# Mutating a minibinder against bacterioferritin

The target is bacterioferritin, a bacterial iron-storage protein: MKGDKAVLSALNDVLMAELTAINIYYIHFKMQMNWGYEKLAAHSREESMGEMKHADEMIERILFLDGIPNMQKYDTVLVGDDVEAQLKNQYKIELAHVTRLRKHIKTCIDKTDFGTKEILDGILEDTEESVDWLETQFNRIKDIGIQNYLAENMSKDN

The starting design is an 85-residue minibinder: MSKKQQFMVQLVILIVFLMSGNVGEDGFFEKFSKYVDIAQEIDENDKEKQIELYELLYEEVKDKDSKRAKVAKKIIKEQIEKLKQ

Here is the predicted structure of the unmutated complex.
């Protein structure tokens, strides 16, 4: 089915962000595993896998609309050098993605592409859940301090 | 490799795995991780080893004829041609 050019551009902008996020969460996962924060690393792995599912949905929709997935474009890479920097960088990415998704959902409404809107709504819901999780982490760090937070995120069997 | 080149190679690996259509399959993430580990050991000036990496990736999609697989094959061939120049 031939898709609207503005909708295809929106889908490719989301795809760019998803591809970037996959790699940032993957790198954070590997760093956190190396540091022994296995509970945090498990979460970062799940986030990376969730972004892979989002990228897969974007590719599938672009191809359905007779578009070309832009697989060679990516956004700024924000890899944190410690856990707090990693969480802060993830927060920036997720908040920017909320803004991105809201803009593109409006484009889908304006172009009457409600099928694409439904897909982006699901991604927005997942993105908002990630924001809520991160805000919870910042509140826990505020309440118990970074050292106790890190200790809580180590494997119990160590 | 430089951080920028490492990210680009990791991105190409990710693209090939996404275009394979296997995202929900058991061991998908572990297989993706294995290729990233291989790529990280390759010297950025060793074009022959980089070509070998892309040839291994080509084997993952070689026998697939989907629209996704055709895009992945094209991307891999383009990377190999850039390295041969």
């Amino acid at each position: 089915m031939k898709g609207d050019k503005a909708v295809l551009s929106a889908l490719n902008d989301v795809l760019m962000a998803e591809l970037t996020a996959i790699n940032i969460y993957y790198i954070h996962f590997k760093m956190q595993m190396n540091w022994g924060y296995e509970k945090l690393a498990a979460h970062s792995r799940e986030e990376s896998m969730g972004e892979m599912k989002h990228a897969d949905e974007m590719i599938e929709r672009i191809l359905f609309l007779d578009g070309i997935p832009n697989m060679q474009k990516y956004d700024t890479v924000l890899v944190g050098d410690d856990v707090e920097a990693q969480l802060k960088n993830q927060y920036k990415i997720e908040l920017a993605h909320v803004t991105r998704l809201r803009k593109h959902i409006k484009t889908c409404i304006d172009k009457t592409d409600f099928g694409t809107k439904e897909i982006l709504d699901g991604i927005l819901e997942d993105t908002e859940e990630s924001v809520d999780w991160l805000e919870t982490q910042f509140n826990r760090i505020k309440d118990i301090g970074i050292q106790n937070y890190l200790a809580e995120n180590m494997s119990k069997d160590n | 490799m430089s951080k920028k080149q490492q990210f680009m190679v990791q991105l190409v690996i990710l693209i090939v795995f996404l275009m394979s259509g296997n995202v929900g399959e058991d061991g998908f993430f572990e297989k993706f991780s294995k290729y990233v580990d291989i790529a990280q050991e390759i010297d950025e000036n060793d074009k022959e080893k980089q070509i070998e990496l892309y040839e291994l990736l080509y084997e993952e999609v070689k026998d697939k004829d989907s629209k996704r697989a055709k895009v992945a094959k094209k991307i891999i061939k383009e990377q190999i041609e850039k390295l041969k120049q």

The site is mostly helical. On the target, Leu19, Ile22, Tyr26, Met52 and Ile59 offer a hydrophobic surface, with Met71, Tyr74 and Val77 in a nearby loop. Asn23 adds a polar group, and Lys30, Arg45, Asp56 and Glu60 add charges. The binder meets this surface mainly through helices 1 and 2, with help from helix 4.

All structures and binding outcomes here are predictions from modeled interfaces, not measurements. Each variant is built on the incumbent, the best design so far, and compared with it.

## Variant 1: F7I and M8E

Together, F7I and M8E are predicted to be helpful. The binder's Phe7 lay against the target's Thr20, Asn23, Tyr74 and Val77, whereas the smaller Ile7 rests on Ile27 and Val77. Binder position 8 only grazes the target's Tyr74 either way. The contacts don't explain the gain, but this becomes the incumbent.

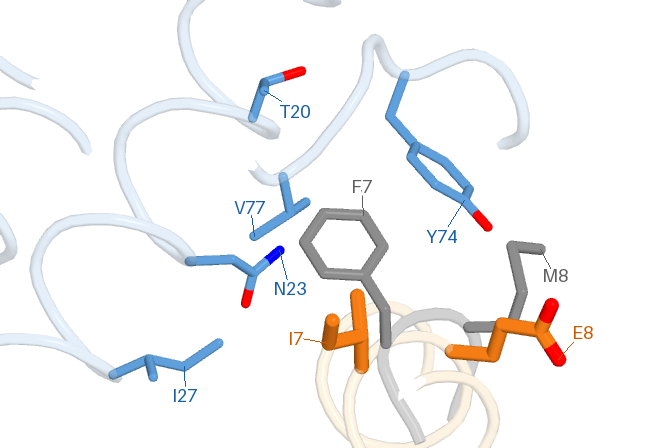
F7I and M8E near target Thr20, Asn23, Ile27, Tyr74 and Val77, with old side chains gray, new ones orange and target residues blue. Each close-up shows one of several predicted models, with close polar atoms joined by dashes; a bond that most other predictions lack is treated as absent in the text.

## Variant 2: E30R, F32M and R68Y

With E30R, F32M and R68Y, predicted binding is sharply reduced. Reversing the charge at binder position 30 removes a salt bridge to the target's Arg45, and Tyr68 cannot make arginine's bridges to the target's Asp56 and Glu60. Met32 keeps phenylalanine's partners, so lost charge pairing is the likelier cause.

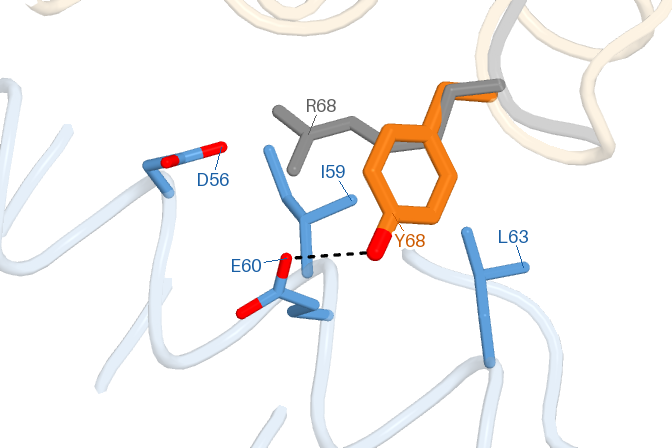
R68Y beside target Asp56, Ile59, Glu60 and Leu63.

## Variant 3: M19L and D26E

The variant carrying M19L and D26E ranks higher. The binder's Leu19 sits against the target's Ile59 and Met71, as methionine did, and neither acid at binder position 26 makes lasting contact. Leucine's lower flexibility might help, though the contacts reveal no clear reason. Both mutations carry forward.

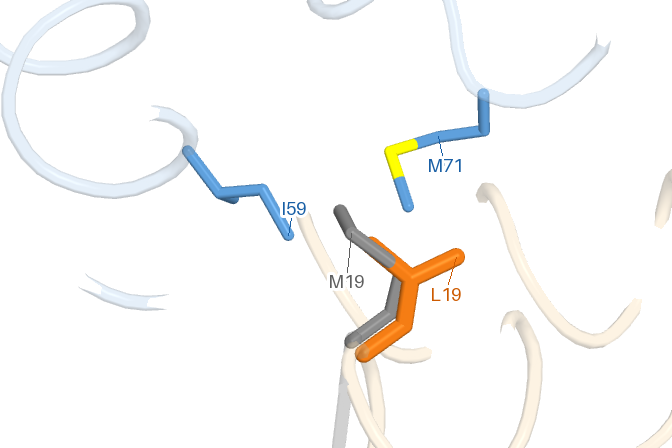
M19L beside target Ile59 and Met71.

## Variant 4: Q10M and L14A

Q10M with L14A is predicted to bind worse. The binder's Met10 adds packing on the target's Ile27 but gives up glutamine's hydrogen bond to Asn23. Ala14 hardly reaches the target's Ile22 and loses Met52, both of which leucine covered. Either loss could matter in this background, and the incumbent stays.

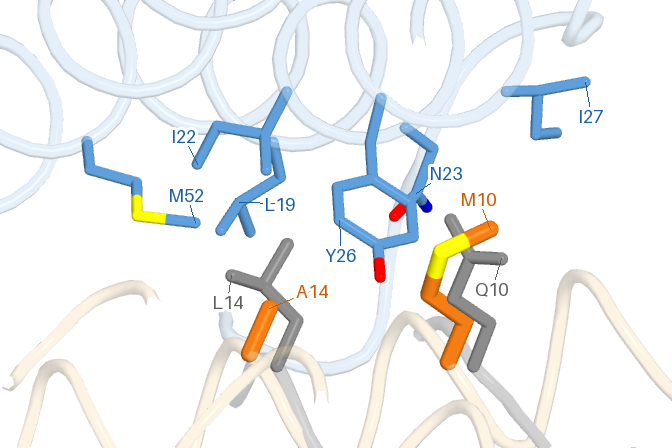
Q10M and L14A among target Leu19, Ile22, Asn23, Tyr26, Ile27 and Met52.

## Variant 5: I15Q and L19I

Combining I15Q and L19I is predicted to be harmful. The binder's Gln15 keeps isoleucine's contact with the target's Met71, adds a hydrogen bond to its backbone and reaches Gln72. Binder Ile19 retains leucine's partners. Contacts alone don't account for the drop, though burying a polar amide may cost more than the new bond returns.

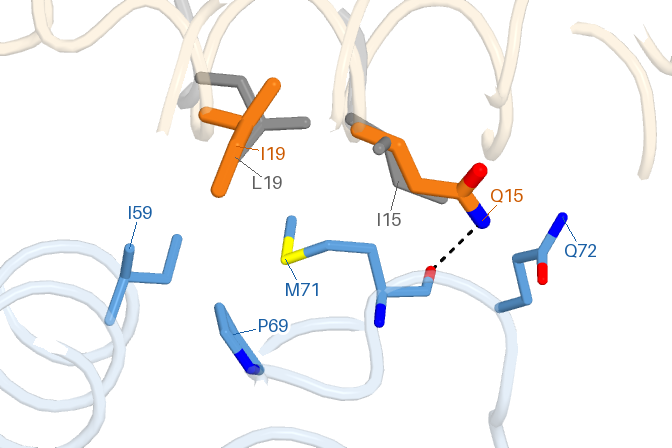
I15Q and L19I near target Ile59, Pro69, Met71 and Gln72.

## Variant 6: L14H and I75F

L14H plus I75F ranks far lower. The binder's His14 trades leucine's contact with the target's Met52 for a hydrogen bond to Asn23, while Phe75 settles against the target's Met71. Helix 2 also loses contacts, including its salt bridge to the target's Arg45, which suggests a disturbance beyond the mutated positions.

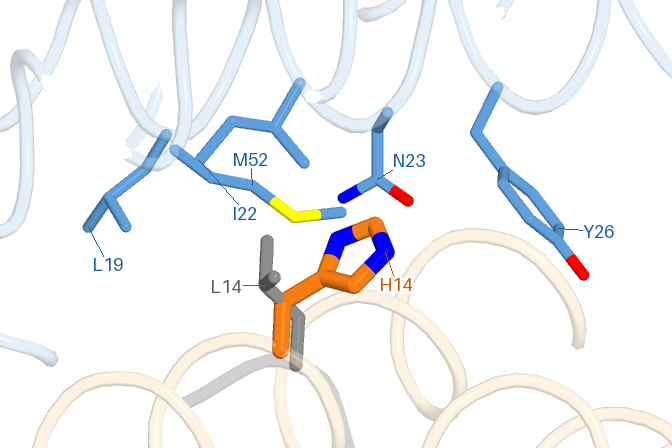
L14H among target Leu19, Ile22, Asn23, Tyr26 and Met52.

## Variant 7: I7F, I15L and F17L

Predicted binding is improved by I7F, I15L and F17L. Where Ile7 touched the target's Val77, the restored phenylalanine also spans Thr20, Asn23, Ile24, Ile27 and Tyr74. The binder's Leu15 extends beyond the target's Met71 to Leu19 and Ile59, and binder position 17 remains outside the interface. Broader hydrophobic coverage plausibly explains the gain, though no single mutation can claim it. This is the new incumbent.

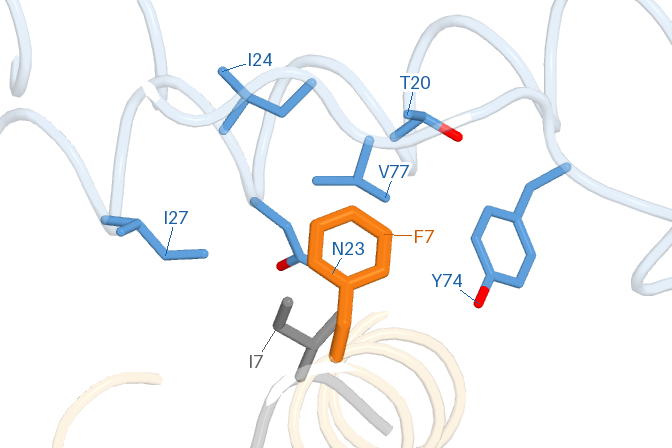
I7F against target Thr20, Asn23, Ile24, Ile27, Tyr74 and Val77.

## Variant 8: Q10Y and S33V

The pair Q10Y and S33V ranks lower. The binder's Tyr10, like the glutamine before it, only skims the target. Val33 still touches the target's Tyr26 but lacks the hydroxyl that let serine hydrogen-bond to it, a possible source of the decline.

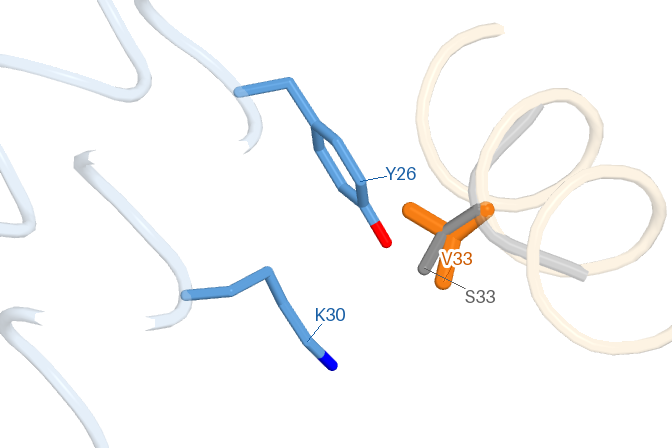
S33V beside target Tyr26 and Lys30.

## Variant 9: L15H and F29L

L15H and F29L together are predicted to be very harmful. The binder's Phe29 nestled among the target's Tyr26, Phe29, Arg45, Met49 and Met52, and leucine no longer reaches the target's Phe29. The more polar His15 loses the target's Ile59. Both hydrophobic patches appear less well filled.

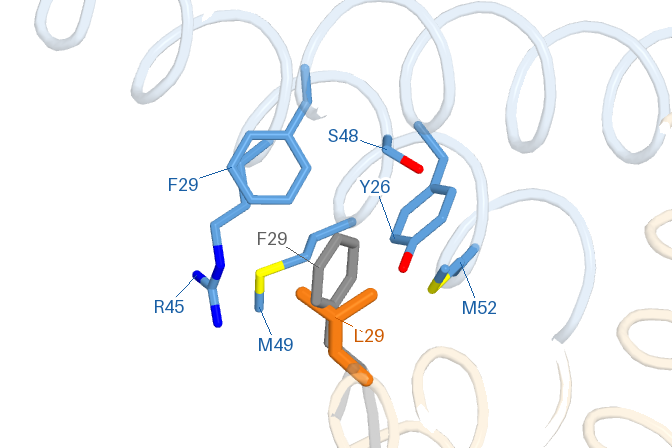
F29L among target Tyr26, Phe29, Arg45, Ser48, Met49 and Met52.

## Variant 10: L14W and K67V

With L14W and K67V, predicted binding is essentially unchanged. The binder's Trp14 gives up the target's Leu19 but gains Tyr26 and a hydrogen bond to Asn23. Meanwhile, the binder's Phe32 and Ser33 lose interactions with that tyrosine. Val67 swaps a salt bridge to the target's Asp66 for packing on Leu63. Gains and losses seem to cancel, and the incumbent remains.

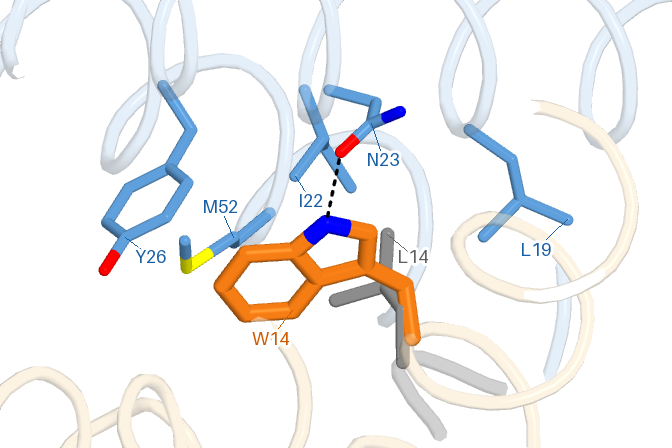
L14W among target Leu19, Ile22, Asn23, Tyr26 and Met52.

## Variant 11: L11A, L14F and K67E

The combination of L11A, L14F and K67E is predicted to bind much worse. The binder's Ala11 is too short to reach leucine's partners, the target's Leu19, Met71 and Tyr74, while Phe14 preserves the earlier contacts. Glu67 loses the bridge to the target's Asp66. A gap at position 11 and repulsion between acids could both contribute.

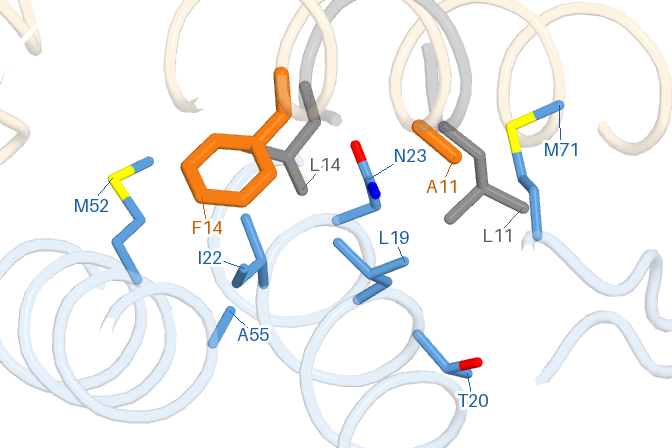
L11A and L14F near target Leu19, Thr20, Ile22, Asn23, Met52, Ala55 and Met71.

## Variant 12: V23A and R68M

Predicted binding is reduced by V23A with R68M. Shortening the binder's Val23 removes its contact with the target's Met52. Met68 lies against the target's Ile59 and Leu63 but, being uncharged, forfeits the bridges to Asp56 and Glu60. Hydrophobic packing may be a poor substitute beside these acids.

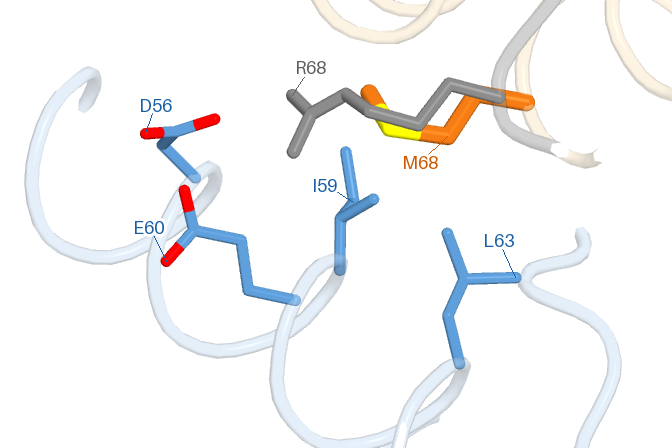
R68M beside target Asp56, Ile59, Glu60 and Leu63.

## Variant 13: F7L and L11K

F7L with L11K is predicted to be harmless, ranking about level with the incumbent. The binder's Leu7 retains only the target's Asn23 and Val77, and Lys11 only Tyr74. Elsewhere, the binder's Gln10 bonds to the target's Asn23 and its Asp37 pairs with Lys30, perhaps offsetting the thinner packing. Neither mutation is kept.

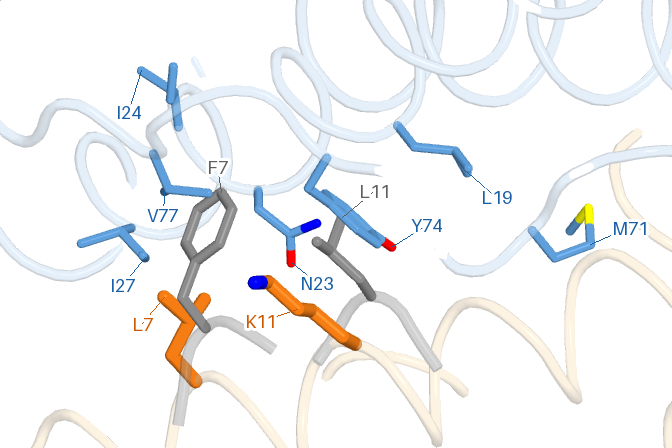
F7L and L11K near target Leu19, Asn23, Ile24, Ile27, Met71, Tyr74 and Val77.

## Variant 14: L19F and S33M

The variant with L19F and S33M is predicted to bind worse. The binder's Phe19 reaches past the target's Ile59 to Pro69 and Met71, while its Leu11 loses Met71. Met33 adds contact with the target's Phe29 but, like valine earlier, drops serine's hydrogen bond to Tyr26. The extra bulk seems not to repay those losses.

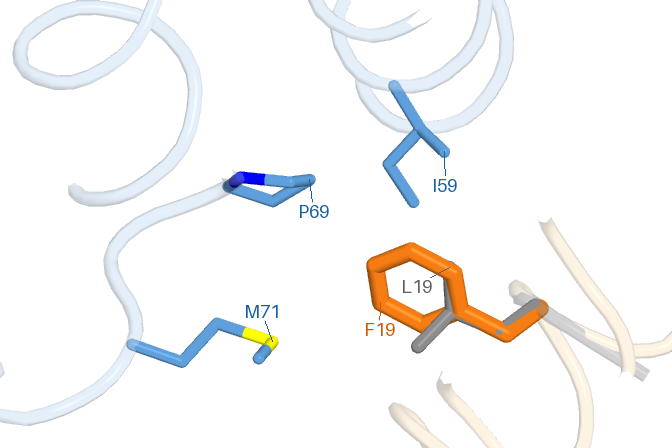
L19F beside target Ile59, Pro69 and Met71.

## Variant 15: V12N, F29W and R68H

Introducing V12N, F29W and R68H greatly reduces predicted binding. The binder adopts a different pose, so individual contacts are hard to interpret. Its Asn12 bonds to the target's Asn23, whereas valine touched Met71. Trp29 loses the target's Met52, and His68 makes neither of arginine's salt bridges.

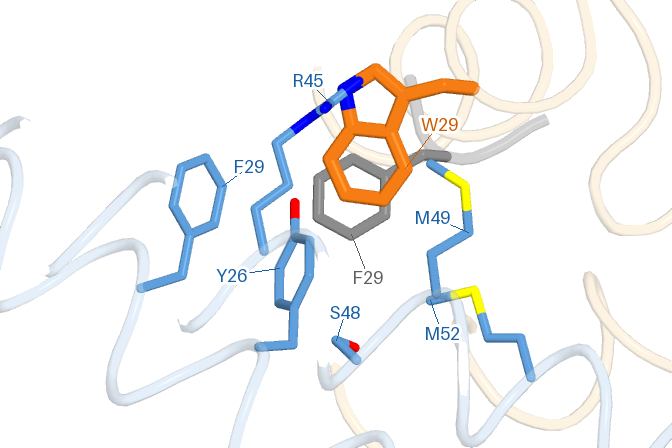
F29W among target Tyr26, Phe29, Arg45, Ser48, Met49 and Met52.

## Variant 16: F29I and R68E

F29I together with R68E ranks far lower. The binder's Ile29 loses both aromatic partners, the target's Tyr26 and Phe29. Glu68 puts a negative charge where arginine paired with the target's Asp56 and Glu60, probably turning attraction into repulsion.

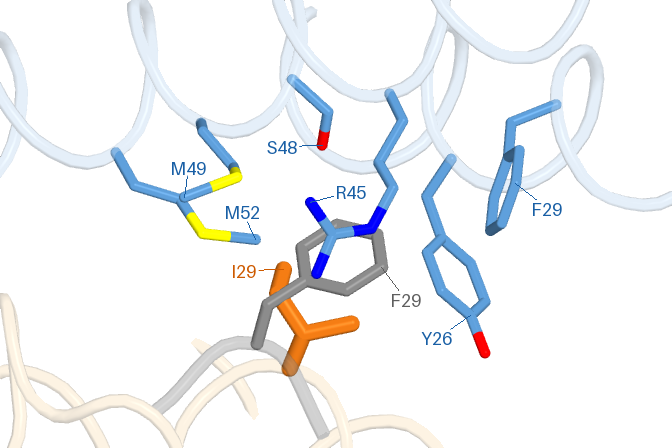
F29I among target Tyr26, Phe29, Arg45, Ser48, Met49 and Met52.

## Variant 17: Q10M and L14A

On the current incumbent, Q10M and L14A are predicted to be helpful, reversing the result of variant 4. This background has Phe7, Leu15 and Leu17, and its Gln10 has no hydrogen bond to lose. The binder's Met10 turns glancing contacts with the target's Asn23 and Ile27 into real packing. Ala14 gives up most of leucine's contacts, but the binder's Phe32 now reaches the target's Ile22, possibly using the freed space. Both mutations are kept.

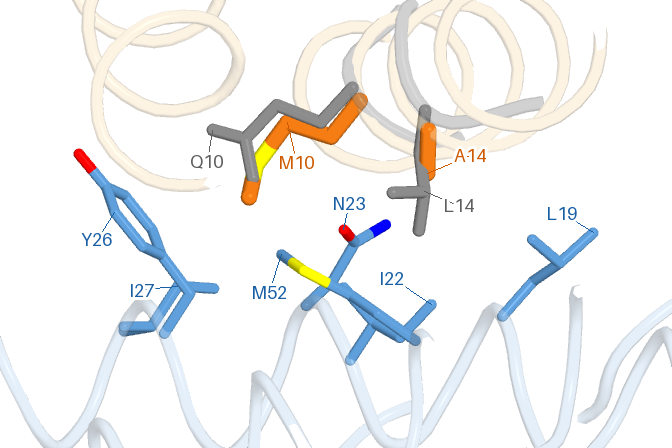
Q10M and L14A among target Leu19, Ile22, Asn23, Tyr26, Ile27 and Met52.

## Variant 18: F7T and F32N

F7T and F32N are predicted to be strongly harmful as a pair. The binder's Thr7 merely brushes the target's Tyr74, and Asn32 keeps Met52 but loses Ile22 and Tyr26. The pose shifts, probably because small polar side chains cannot cover the surfaces the rings did.

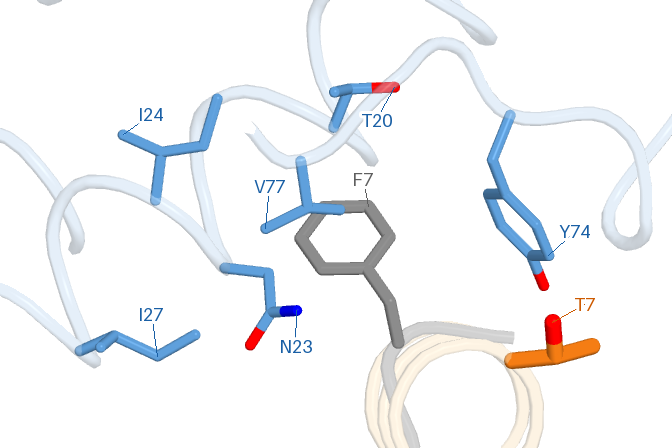
F7T near target Thr20, Asn23, Ile24, Ile27, Tyr74 and Val77.

## The resulting design

Variant 17 is the best overall: MSKKQQFEVMLVIALVLLLSGNVGEEGFFEKFSKYVDIAQEIDENDKEKQIELYELLYEEVKDKDSKRAKVAKKIIKEQIEKLKQ

It carries M8E, Q10M, L14A, I15L, F17L, M19L and D26E. It ranks far higher than the starting design, and its interface is predicted with confidence.

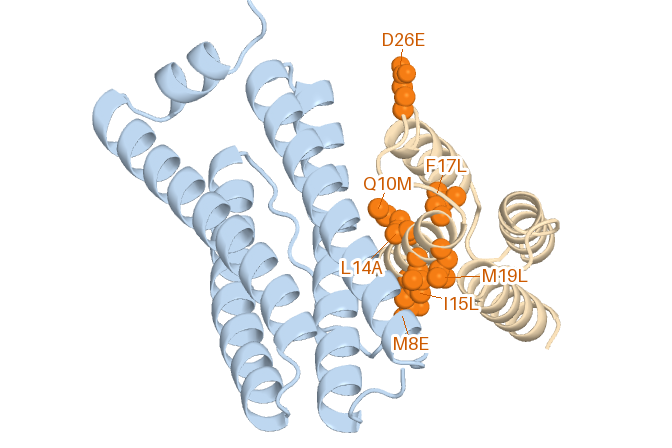
The final complex, with the target pale blue, the binder pale orange and side chains that differ from the start as orange spheres.

## What this target wants

Mutations always came in groups, so preferences at single positions are inferences. The predictions favor a broad hydrophobic face. On helix 1, the binder's Phe7 covers the surface from the target's Thr20 to Val77, although variants with isoleucine or leucine there also hold up. Leucines at binder positions 11, 15, 18 and 19 cover the region around the target's Leu19, Ile59 and Met71. On helix 2, the binder's Phe29 and Phe32 sit against the target's Tyr26 and Met52, and every variant replacing either ranks far lower.

Around this face, the predictions favor matched polar partners: binder Arg68 by the target's Asp56 and Glu60, Glu30 by Arg45, and the hydroxyl of Ser33 by Tyr26. Binder positions 10 and 14 depend on context, with methionine and alanine favored only in the later background.

The predictions argue against polar side chains at binder position 15, small polar ones at 7 and 32, and reversing charges that pair with the target. A new hydrogen bond or a bulkier side chain does not by itself mean better predicted binding.